# Substitutions in a nanobody directed at precorrin-2 dehydrogenase

The surface covered by this nanobody is a largely helical patch of bacterial precorrin-2 dehydrogenase, flanked by loops and mixing small nonpolar side chains with polar and charged ones. All structures and binding outcomes described here are computed, and none has been measured.

Target sequence: MRYYPLLLDLKGKKCVVAGGGRVAQRKVKSLLKAKARVWVISPDLTNGLGKLKRKKSILHIKSHYQAKYLNDAILVIAATSDEKINQAVACDAQAQGKLTNVVDAPRLSNFIVPSSIHKGDLIISISTNGKAPALSKRIRKDLNKLLIPRYAKFLKRLKAIRNDLQQRCAKPNLRRMLMHCLVNAKIPQEKILR

Starting nanobody sequence: QVQLVESGGGLVQAGGSLRLSCAASGITISTYSMAWYRQDPGKQRALVARISSGGYTWYDDSVKGRFTISRDNAKNTVHLQMNSLKPEDTAVYYCNAFDVETKADYWGQGTQVTVSS

In silico complex, binder last:
């Protein structure tokens, strides 16, 4: 297996998106959900990105790409329509050891973004190792419809119970055992997996 | 008039080495991203190696560890050292100069590299 699955803490971290089109807009919105500091490098923006700029949710550099804009970025996405610009972004970013994704170009990328469901504190990510994106999208749709509302609701209740136990029970091993029992008693396994 | 002239191609046996050179005139390559592409018959040109104006290098996985791109800004030249050549490396190799700020994009005429088994 080529890819290592992980969840990145991007809160307050500089992330650069090269490009101002619809693909770039989707990537920017995803990074903003993780509370990243997002810089968008493009001569022009979609209307949606323009709204984000006016709200000061992103920093827009109205320019063509330059390598200096990658300074201090932890993550870089190349999402321009110009293949040569995307290649240059990838070269500069990877040479500096940054996490780099070029849209639709896995050979220029060192990470991929899976299809994900976010329901409250519950995150489910689905990847077919980049080989079957349509299947990943279908699986995401099926899981979102059938399973996620039940788990997200239950997770919210468990979080409240865990907080109460931490305040009232000083024995960590007992707290873990009680939470294990609650999880197994409240989620019927045989009906969910069908 | 901008001109990129490749040299150093030819016929070599598998396991051998070649050194491609690209001499630029009409531009000063110091501010350009320089690259070598190759074109297999019936396919589009594919990036083989790139060196940024700052000297950062990138290599396609198929050539990593065997090929080395370098630039000599004083001589206005770019090189591709190709070691441990394989028949699969047989292609026309093109020099490219690209300026990310202006989008200026120049190509050489190409040089044939043929690796026999």
């Amino acid at each position: 297996m080529r890819y290592y699955p992980l969840l990145l803490d991007l809160k307050g971290k500089k992330c650069v998106v090269a490009g101002g089109g619809r693909v770039a807009q989707r990537k920017v919105k995803s990074l903003l959900k993780a509370k990243a500091r997002v810089w968008v490098i493009s001569p022009d923006l979609t209307n949606g990105l323009g709204k984000l700029k006016r709200k000061k949710s992103i920093l827009h550099i109205k320019s063509h790409y330059q390598a200096k804009y990658l300074n201090d970025a932890i993550l870089v996405i190349a999402a321009t329509s110009d293949e040569k610009i995307n290649q240059a972004v990838a070269c500069d970013a990877q040479a500096q050891g940054k996490l780099t994704n070029v849209v639709d170009a896995p050979r220029l990328s060192n990470f991929i973004v899976p299809s994900s469901i976010h329901k409250g504190d519950l995150i489910i990510s689905i990847s077919t190792n980049g080989k079957a994106p349509a299947l990943s999208k279908r699986i995401r749709k099926d899981l979102n419809k059938l399973l996620i509302p039940r788990y997200a609701k239950f997770l919210k209740r468990l979080k409240a119970i865990r907080n109460d136990l931490q305040q009232r029970c000083a024995k960590p091993n007992l707290r873990r055992m009680l939470m294990h029992c609650l999880v197994n008693a409240k989620i019927p396994q045989e009906k969910i997996l069908r | 008039q901008v001109q990129l002239v490749e040299s150093g191609g030819g016929l070599v046996q598998a396991g051998g080495s070649l050194r491609l050179s690209c001499a630029a005139s009409g531009i000063t390559i110091s501010t350009y991203s320089m690259a070598w592409y190759r074109q297999d018959p019936g396919k589009q040109r594919a990036l083989v190696a790139r060196i940024s104006s700052g000297g950062y290098t990138w290599y396609d996985d198929s050539v990593k560890g065997r090929f080395t791109i370098s630039r000599d800004n004083a001589k206005n030249t770019v090189h591709l050292q190709m070691n441990s050549l394989k028949p699969e490396d047989t292609a026309v190799y093109y020099c490219n100069a690209f300026d990310v700020e202006t989008k200026a994009d120049y190509w050489g005429q190409g040089t044939q590299v043929t690796v026999s088994s």

Numbering is sequential along each chain and follows no antibody scheme. The patch centres on the target helix running from Glu83 to Ala95, with Tyr65, Gln66 and Asp82 toward one end and Arg107 and Leu108 alongside. The binder meets it with CDR2, CDR3 and several framework residues. Each round modifies the best design so far, called the incumbent, and is compared with it.

## Round 1. Phe98Met

Binder Phe98, in CDR3, rests against target Lys84 and Ile85. With Phe98Met in place, the target is predicted to be engaged less well than by the incumbent, which remains the starting design. The variant has no reliable modelled pose. Methionine is hydrophobic but flexible, and may be a poor substitute for a flat, rigid ring.

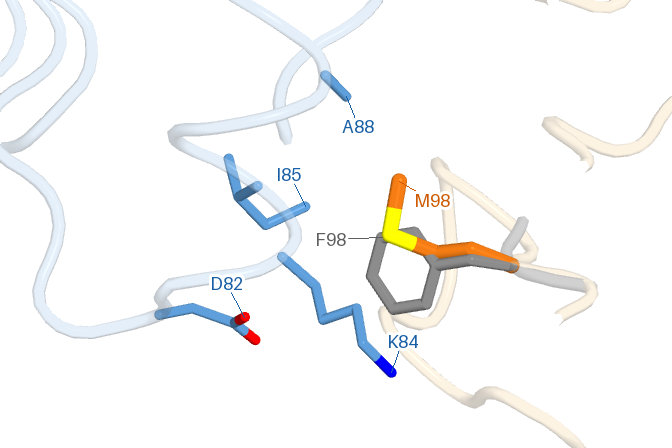
Phe98Met, laid onto the incumbent's pose near target Lys84 and Ile85, with the old side chain gray, the new one orange and target residues blue. In every panel, a dashed line is a polar contact in that particular model; only those that persist from model to model count as bonds in the text.

## Round 2. Phe98Thr

The same ring over target Lys84 and Ile85 is exchanged for a small, branched, polar side chain. Predicted binding deteriorates, and Phe98 stays. Again the binder cannot be placed with confidence. Threonine probably offers too little nonpolar surface to cover the isoleucine and the aliphatic stem of the lysine.

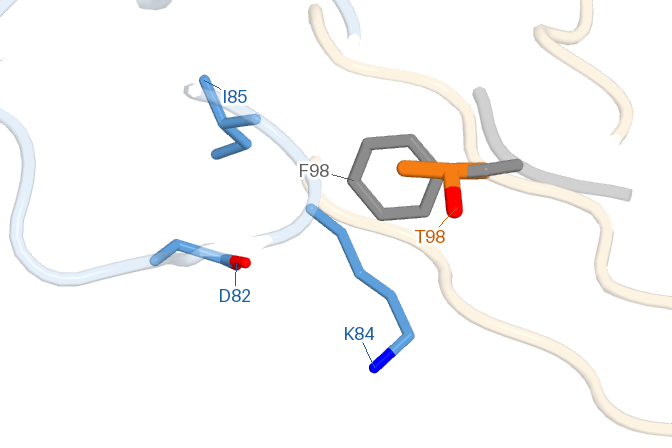
Phe98Thr beside target Asp82, Lys84 and Ile85.

## Round 3. Glu101Arg

Binder Glu101, in CDR3, lies against target Gln66. The Glu101Arg form is predicted to grip the target more tightly and becomes the incumbent. Arg101 touches the same glutamine, so its own contacts do not explain the gain. One possibility is that a positive charge suits a loop that also approaches target Asp82.

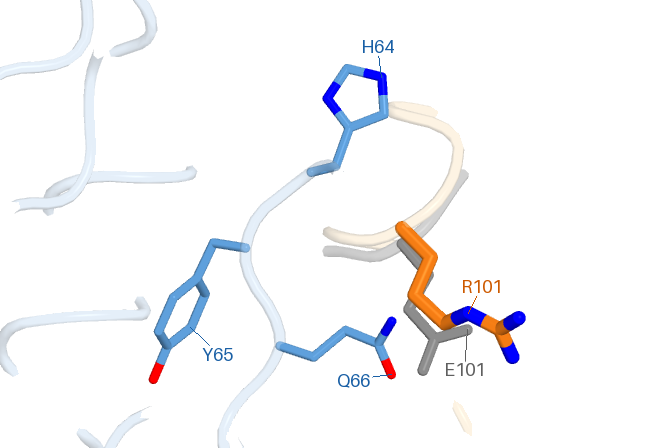
Glu101Arg with target His64, Tyr65 and Gln66.

## Round 4. Trp58Val

Binder Trp58, in CDR2, covers target Cys91 and Leu108. Predicted binding goes down with Trp58Val, and the substitution is set aside. Val58 still reaches both residues, and binder Asp61 gains a contact with target Arg107. The smaller side chain may bury less of this nonpolar spot in the present arrangement.

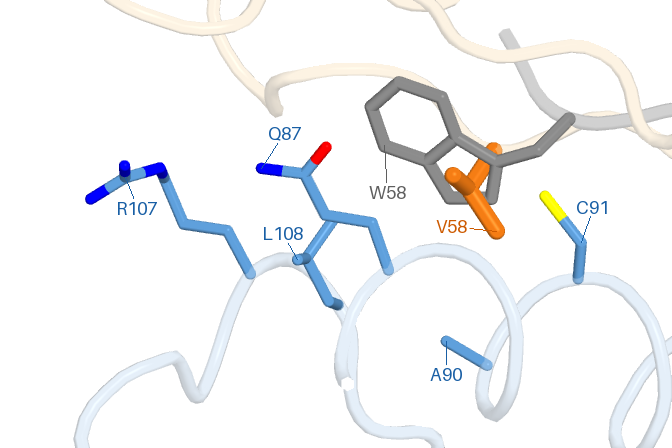
Trp58Val near target Cys91, Arg107 and Leu108.

## Round 5. Tyr56Asp/Arg101Thr/Lys103Ile

In the incumbent, CDR2 Tyr56 leans on target Ala95 and Gln96. In CDR3, Arg101 meets target Gln66, while Lys103 touches His64 and forms a salt bridge with Asp82. Under the three substitutions, computed affinity moves sharply downward, and the incumbent is unchanged.

No dependable pose emerges. An aromatic contact and two positive charges, one of them in a salt bridge, are removed together, so the loss cannot be assigned to any one change.

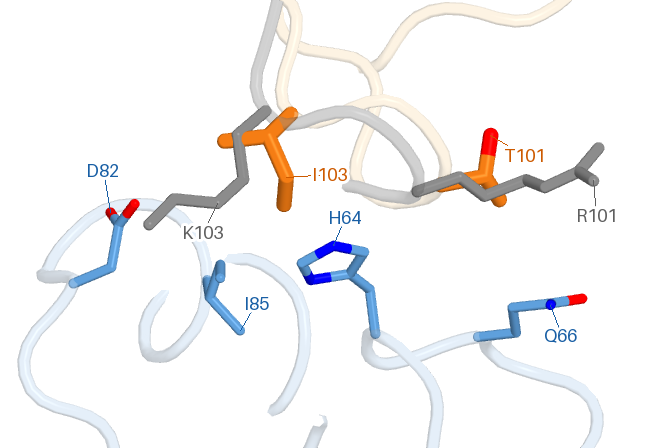
Lys103Ile and Arg101Thr with target His64, Gln66, Asp82 and Ile85.

## Round 6. Arg50Thr/Tyr56Phe/Phe98Leu

Binder Arg50, in CDR2, lies along target Gln87 and hydrogen-bonds to it. Tyr56 contacts target Ala95 and Gln96, and Phe98 contacts Lys84 and Ile85. With Arg50Thr/Tyr56Phe/Phe98Leu in place, predicted engagement is far worse than the incumbent's, and none is kept.

The placement of the binder is uncertain. Threonine is probably too short to reproduce the arginine's hydrogen bond, but this round cannot separate that effect from the other two.

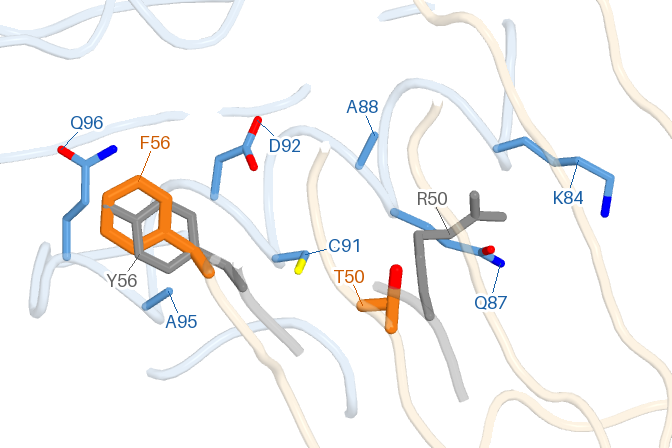
Tyr56Phe and Arg50Thr near target Gln87, Cys91, Ala95 and Gln96.

## Round 7. Phe98Leu

Leucine is now the only change, replacing the binder ring that covers target Lys84 and Ile85. Modelled binding deteriorates versus the incumbent, which keeps Phe98. Leu98 retains both contacts, suggesting that a branched hydrocarbon can occupy the site but fills it less well. The loss is smaller than in round 6, so the changes at positions 50 and 56 probably contributed there.

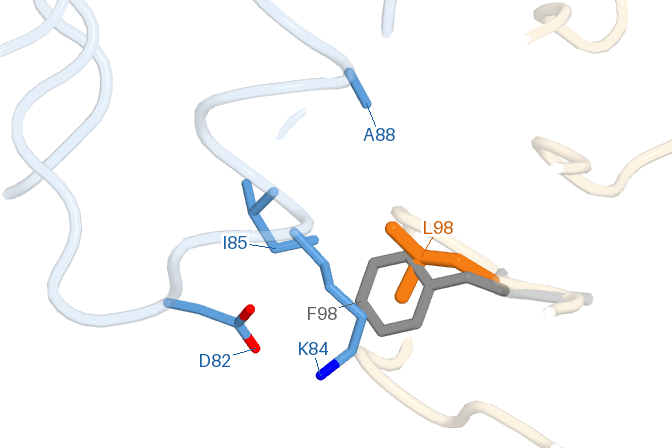
Phe98Leu against target Lys84, Ile85 and Ala88.

## Round 8. Phe98Ser

Serine reduces the binder side chain facing target Lys84 and Ile85 to a single carbon and a hydroxyl. The Phe98Ser form is expected to grip the target far less tightly and is discarded. It yields no trustworthy pose. The smallest replacement gives the largest loss among the single substitutions here, consistent with a need for nonpolar bulk.

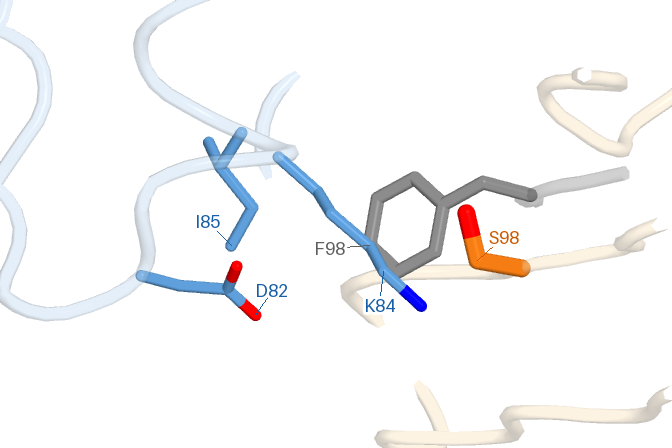
Phe98Ser beside target Asp82, Lys84 and Ile85.

## Round 9. Phe98Tyr/Arg101Lys/Asp105Glu

Three conservative substitutions fall in CDR3. Phe98 contacts target Lys84 and Ile85, Arg101 contacts Gln66, and Asp105 forms a salt bridge with Lys84. Predicted binding goes down steeply, and the incumbent stands.

The variant has no convincing pose, although its charges and aromatic ring are preserved. An added hydroxyl or a longer acid might disturb the fit around target Lys84, or lysine might serve less well than arginine. These possibilities are not tested separately.

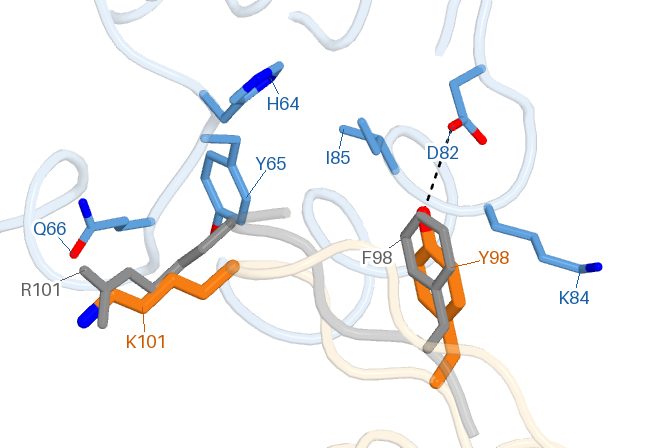
Phe98Tyr and Arg101Lys with target Gln66, Lys84 and Ile85.

## Round 10. Val100Ile

Binder Val100, in CDR3, sits against target Tyr65. Under Val100Ile, predicted affinity moves downward, and valine is retained. Ile100 keeps the tyrosine and also reaches target Ala88, but binder Arg101 loses Gln66 and Lys103 loses His64. The extra carbon may displace the loop, costing its neighbours more than the new contact provides.

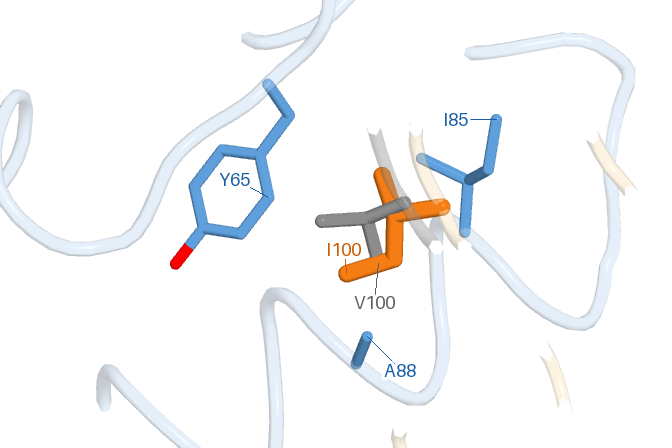
Val100Ile with target Tyr65, Ile85 and Ala88.

## Round 11. Arg50Glu

This substitution reverses the charge of the CDR2 residue that hydrogen-bonds to target Gln87. With Arg50Glu in place, modelled engagement is far worse, and Arg50 stays. No reliable pose is found. Glutamate lacks arginine's reach and hydrogen-bond donors, and its charge may be unwelcome on a helix carrying target Glu83 and Asp92.

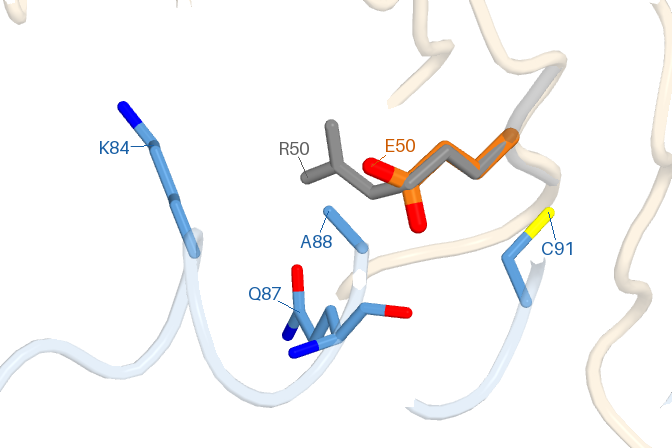
Arg50Glu, laid onto the incumbent's pose near target Lys84, Gln87 and Cys91.

## Round 12. Arg50Asp

A shorter acid takes the place of the binder arginine lying along target Gln87. Computed binding deteriorates greatly, and the incumbent is retained. The pose is again uncertain. The two acids together suggest that the site favors length, hydrogen-bond donation or positive charge, without distinguishing among them.

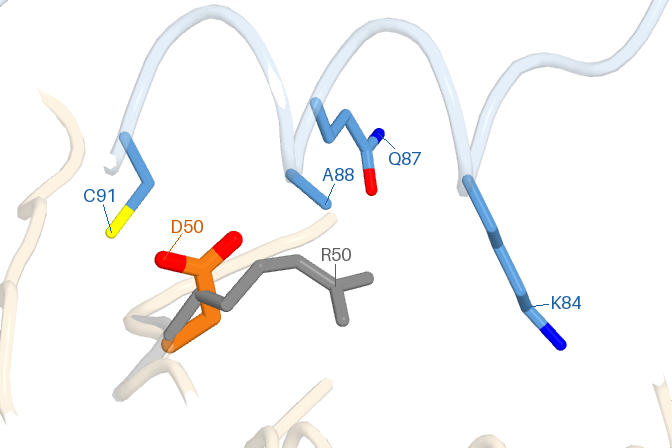
Arg50Asp, superimposed on the incumbent's pose near target Lys84, Gln87 and Cys91.

## Round 13. Ser33Tyr/Thr57Ala/Trp58Val

Binder Ser33, in CDR1, has no consistent target contact. In CDR2, Thr57 only grazes target Cys91, and Trp58 covers Cys91 and Leu108. The Ser33Tyr/Thr57Ala/Trp58Val form is predicted to grip the target far more tightly and becomes the incumbent.

Tyr33 lies against target Ala88 and Asp92 and hydrogen-bonds to the latter. Ala57 makes no lasting contact, while Val58 touches Ala90 as well as Cys91 and Leu108. Elsewhere, binder Tyr37 gains a hydrogen bond to target Glu83, Arg50 reaches Lys84, and Tyr56 reaches Cys91.

Trp58Val alone lowered predicted binding in round 4, so the gain depends on at least one accompanying change. Tyr33 is a plausible contributor, and the smaller residues at 57 and 58 may let the helix settle closer, but neither explanation is isolated.

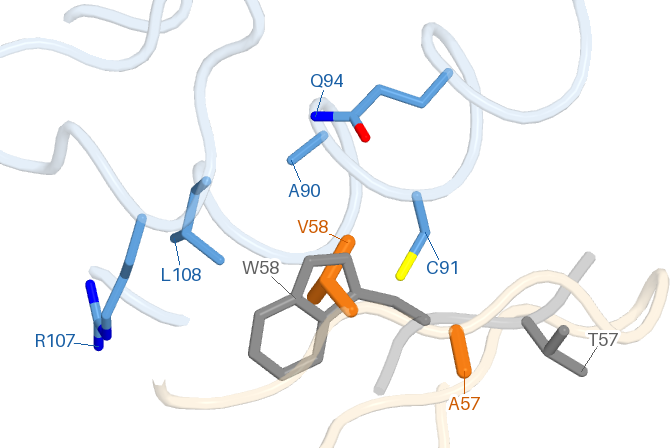
Trp58Val and Thr57Ala near target Ala90, Cys91 and Leu108.

## Round 14. Tyr56Gln/Asn96Thr/Lys103Thr

Binder Tyr56 now spans target Cys91, Gln94 and Ala95. In CDR3, Asn96 brushes target Lys84, and Lys103 contacts His64 and pairs with Asp82. Predicted binding goes down with the three substitutions, and they are not carried forward.

Gln56 keeps only Ala95, Thr96 has no stable contact, and Thr103 merely skims His64 and Ile85, without the salt bridge. Binder Tyr37 also loses its bond to target Glu83, Arg50 loses Lys84, and Val100 loses a contact with Ile85. Reduced aromatic coverage and the missing charge pair could both contribute.

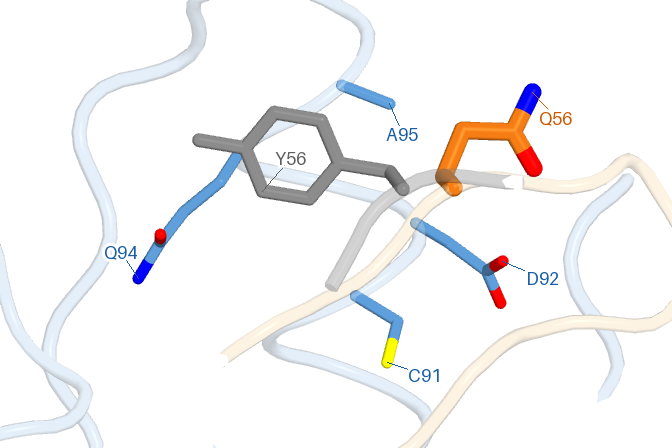
Tyr56Gln with target Cys91, Gln94 and Ala95.

## Round 15. Arg50Pro/Ser52Phe/Tyr59Trp

All three binder positions belong to CDR2. Arg50 contacts target Lys84, Gln87 and Cys91, with its hydrogen bond to Gln87. Ser52 lightly touches Cys91 and Asp92, and Tyr59 grazes Arg107. Under these substitutions, expected affinity moves far downward, and the incumbent stands.

Pro50 contacts target Cys91 and Leu108 but not Gln87. Phe52 covers Cys91, Gln94 and Ala95, and Trp59 remains marginal. Binder Asn96 gains a hydrogen bond to target Lys84, whereas Tyr37 loses its bond to Glu83, Tyr56 loses Cys91 and Val58 loses Ala90. Removing Arg50 is a likely cause, given rounds 11 and 12, although Phe52 may also crowd Tyr56.

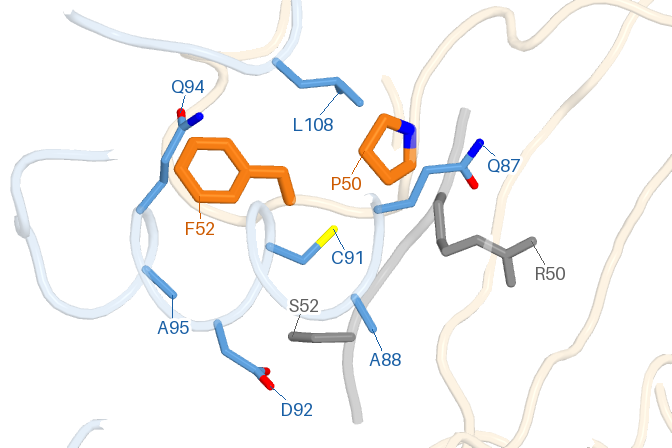
Arg50Pro and Ser52Phe near target Gln87, Cys91, Gln94 and Ala95.

## What the target asks of a binder

The best design is that of round 13, carrying Ser33Tyr/Thr57Ala/Trp58Val/Glu101Arg. It has a confidently modelled interface and is predicted to bind far better than the starting nanobody.

Final nanobody sequence: QVQLVESGGGLVQAGGSLRLSCAASGITISTYYMAWYRQDPGKQRALVARISSGGYAVYDDSVKGRFTISRDNAKNTVHLQMNSLKPEDTAVYYCNAFDVRTKADYWGQGTQVTVSS

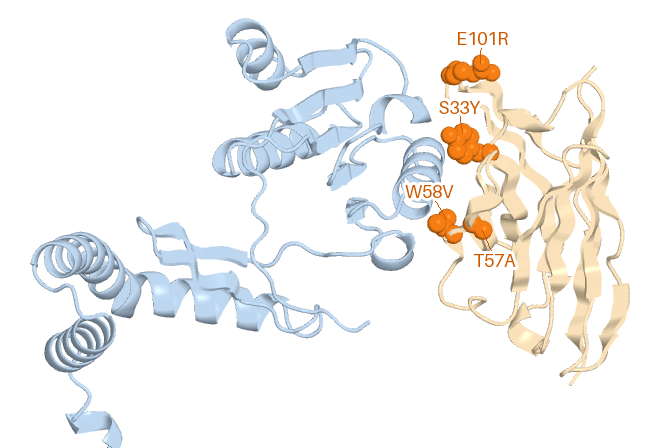
The final complex, with the target pale blue, the binder pale orange and side chains that differ from the start shown as orange spheres.

The predictions favor two anchors on the central target helix: binder Phe98 over Lys84 and Ile85, and binder Arg50 hydrogen-bonded to Gln87. Further along the helix, they favor Tyr33 at target Ala88 and Asp92, as part of a set with Ala57 and Val58. Binder Tyr56 covers the stretch from Cys91 to Ala95, though it was only varied alongside other residues.

In CDR3, the predictions prefer compact valine at 100 and arginine over glutamate at 101. The best design also retains salt bridges from binder Lys103, Asp105 and Asp60 to target Asp82, Lys84 and Arg107, respectively, and hydrogen bonds from Tyr37 to Glu83 and Gln87. Their individual contributions are untested.

The changes to avoid, on these predictions, are smaller or nonaromatic residues at binder position 98, acids at 50, isoleucine at 100, and valine at 58 without its accompanying substitutions.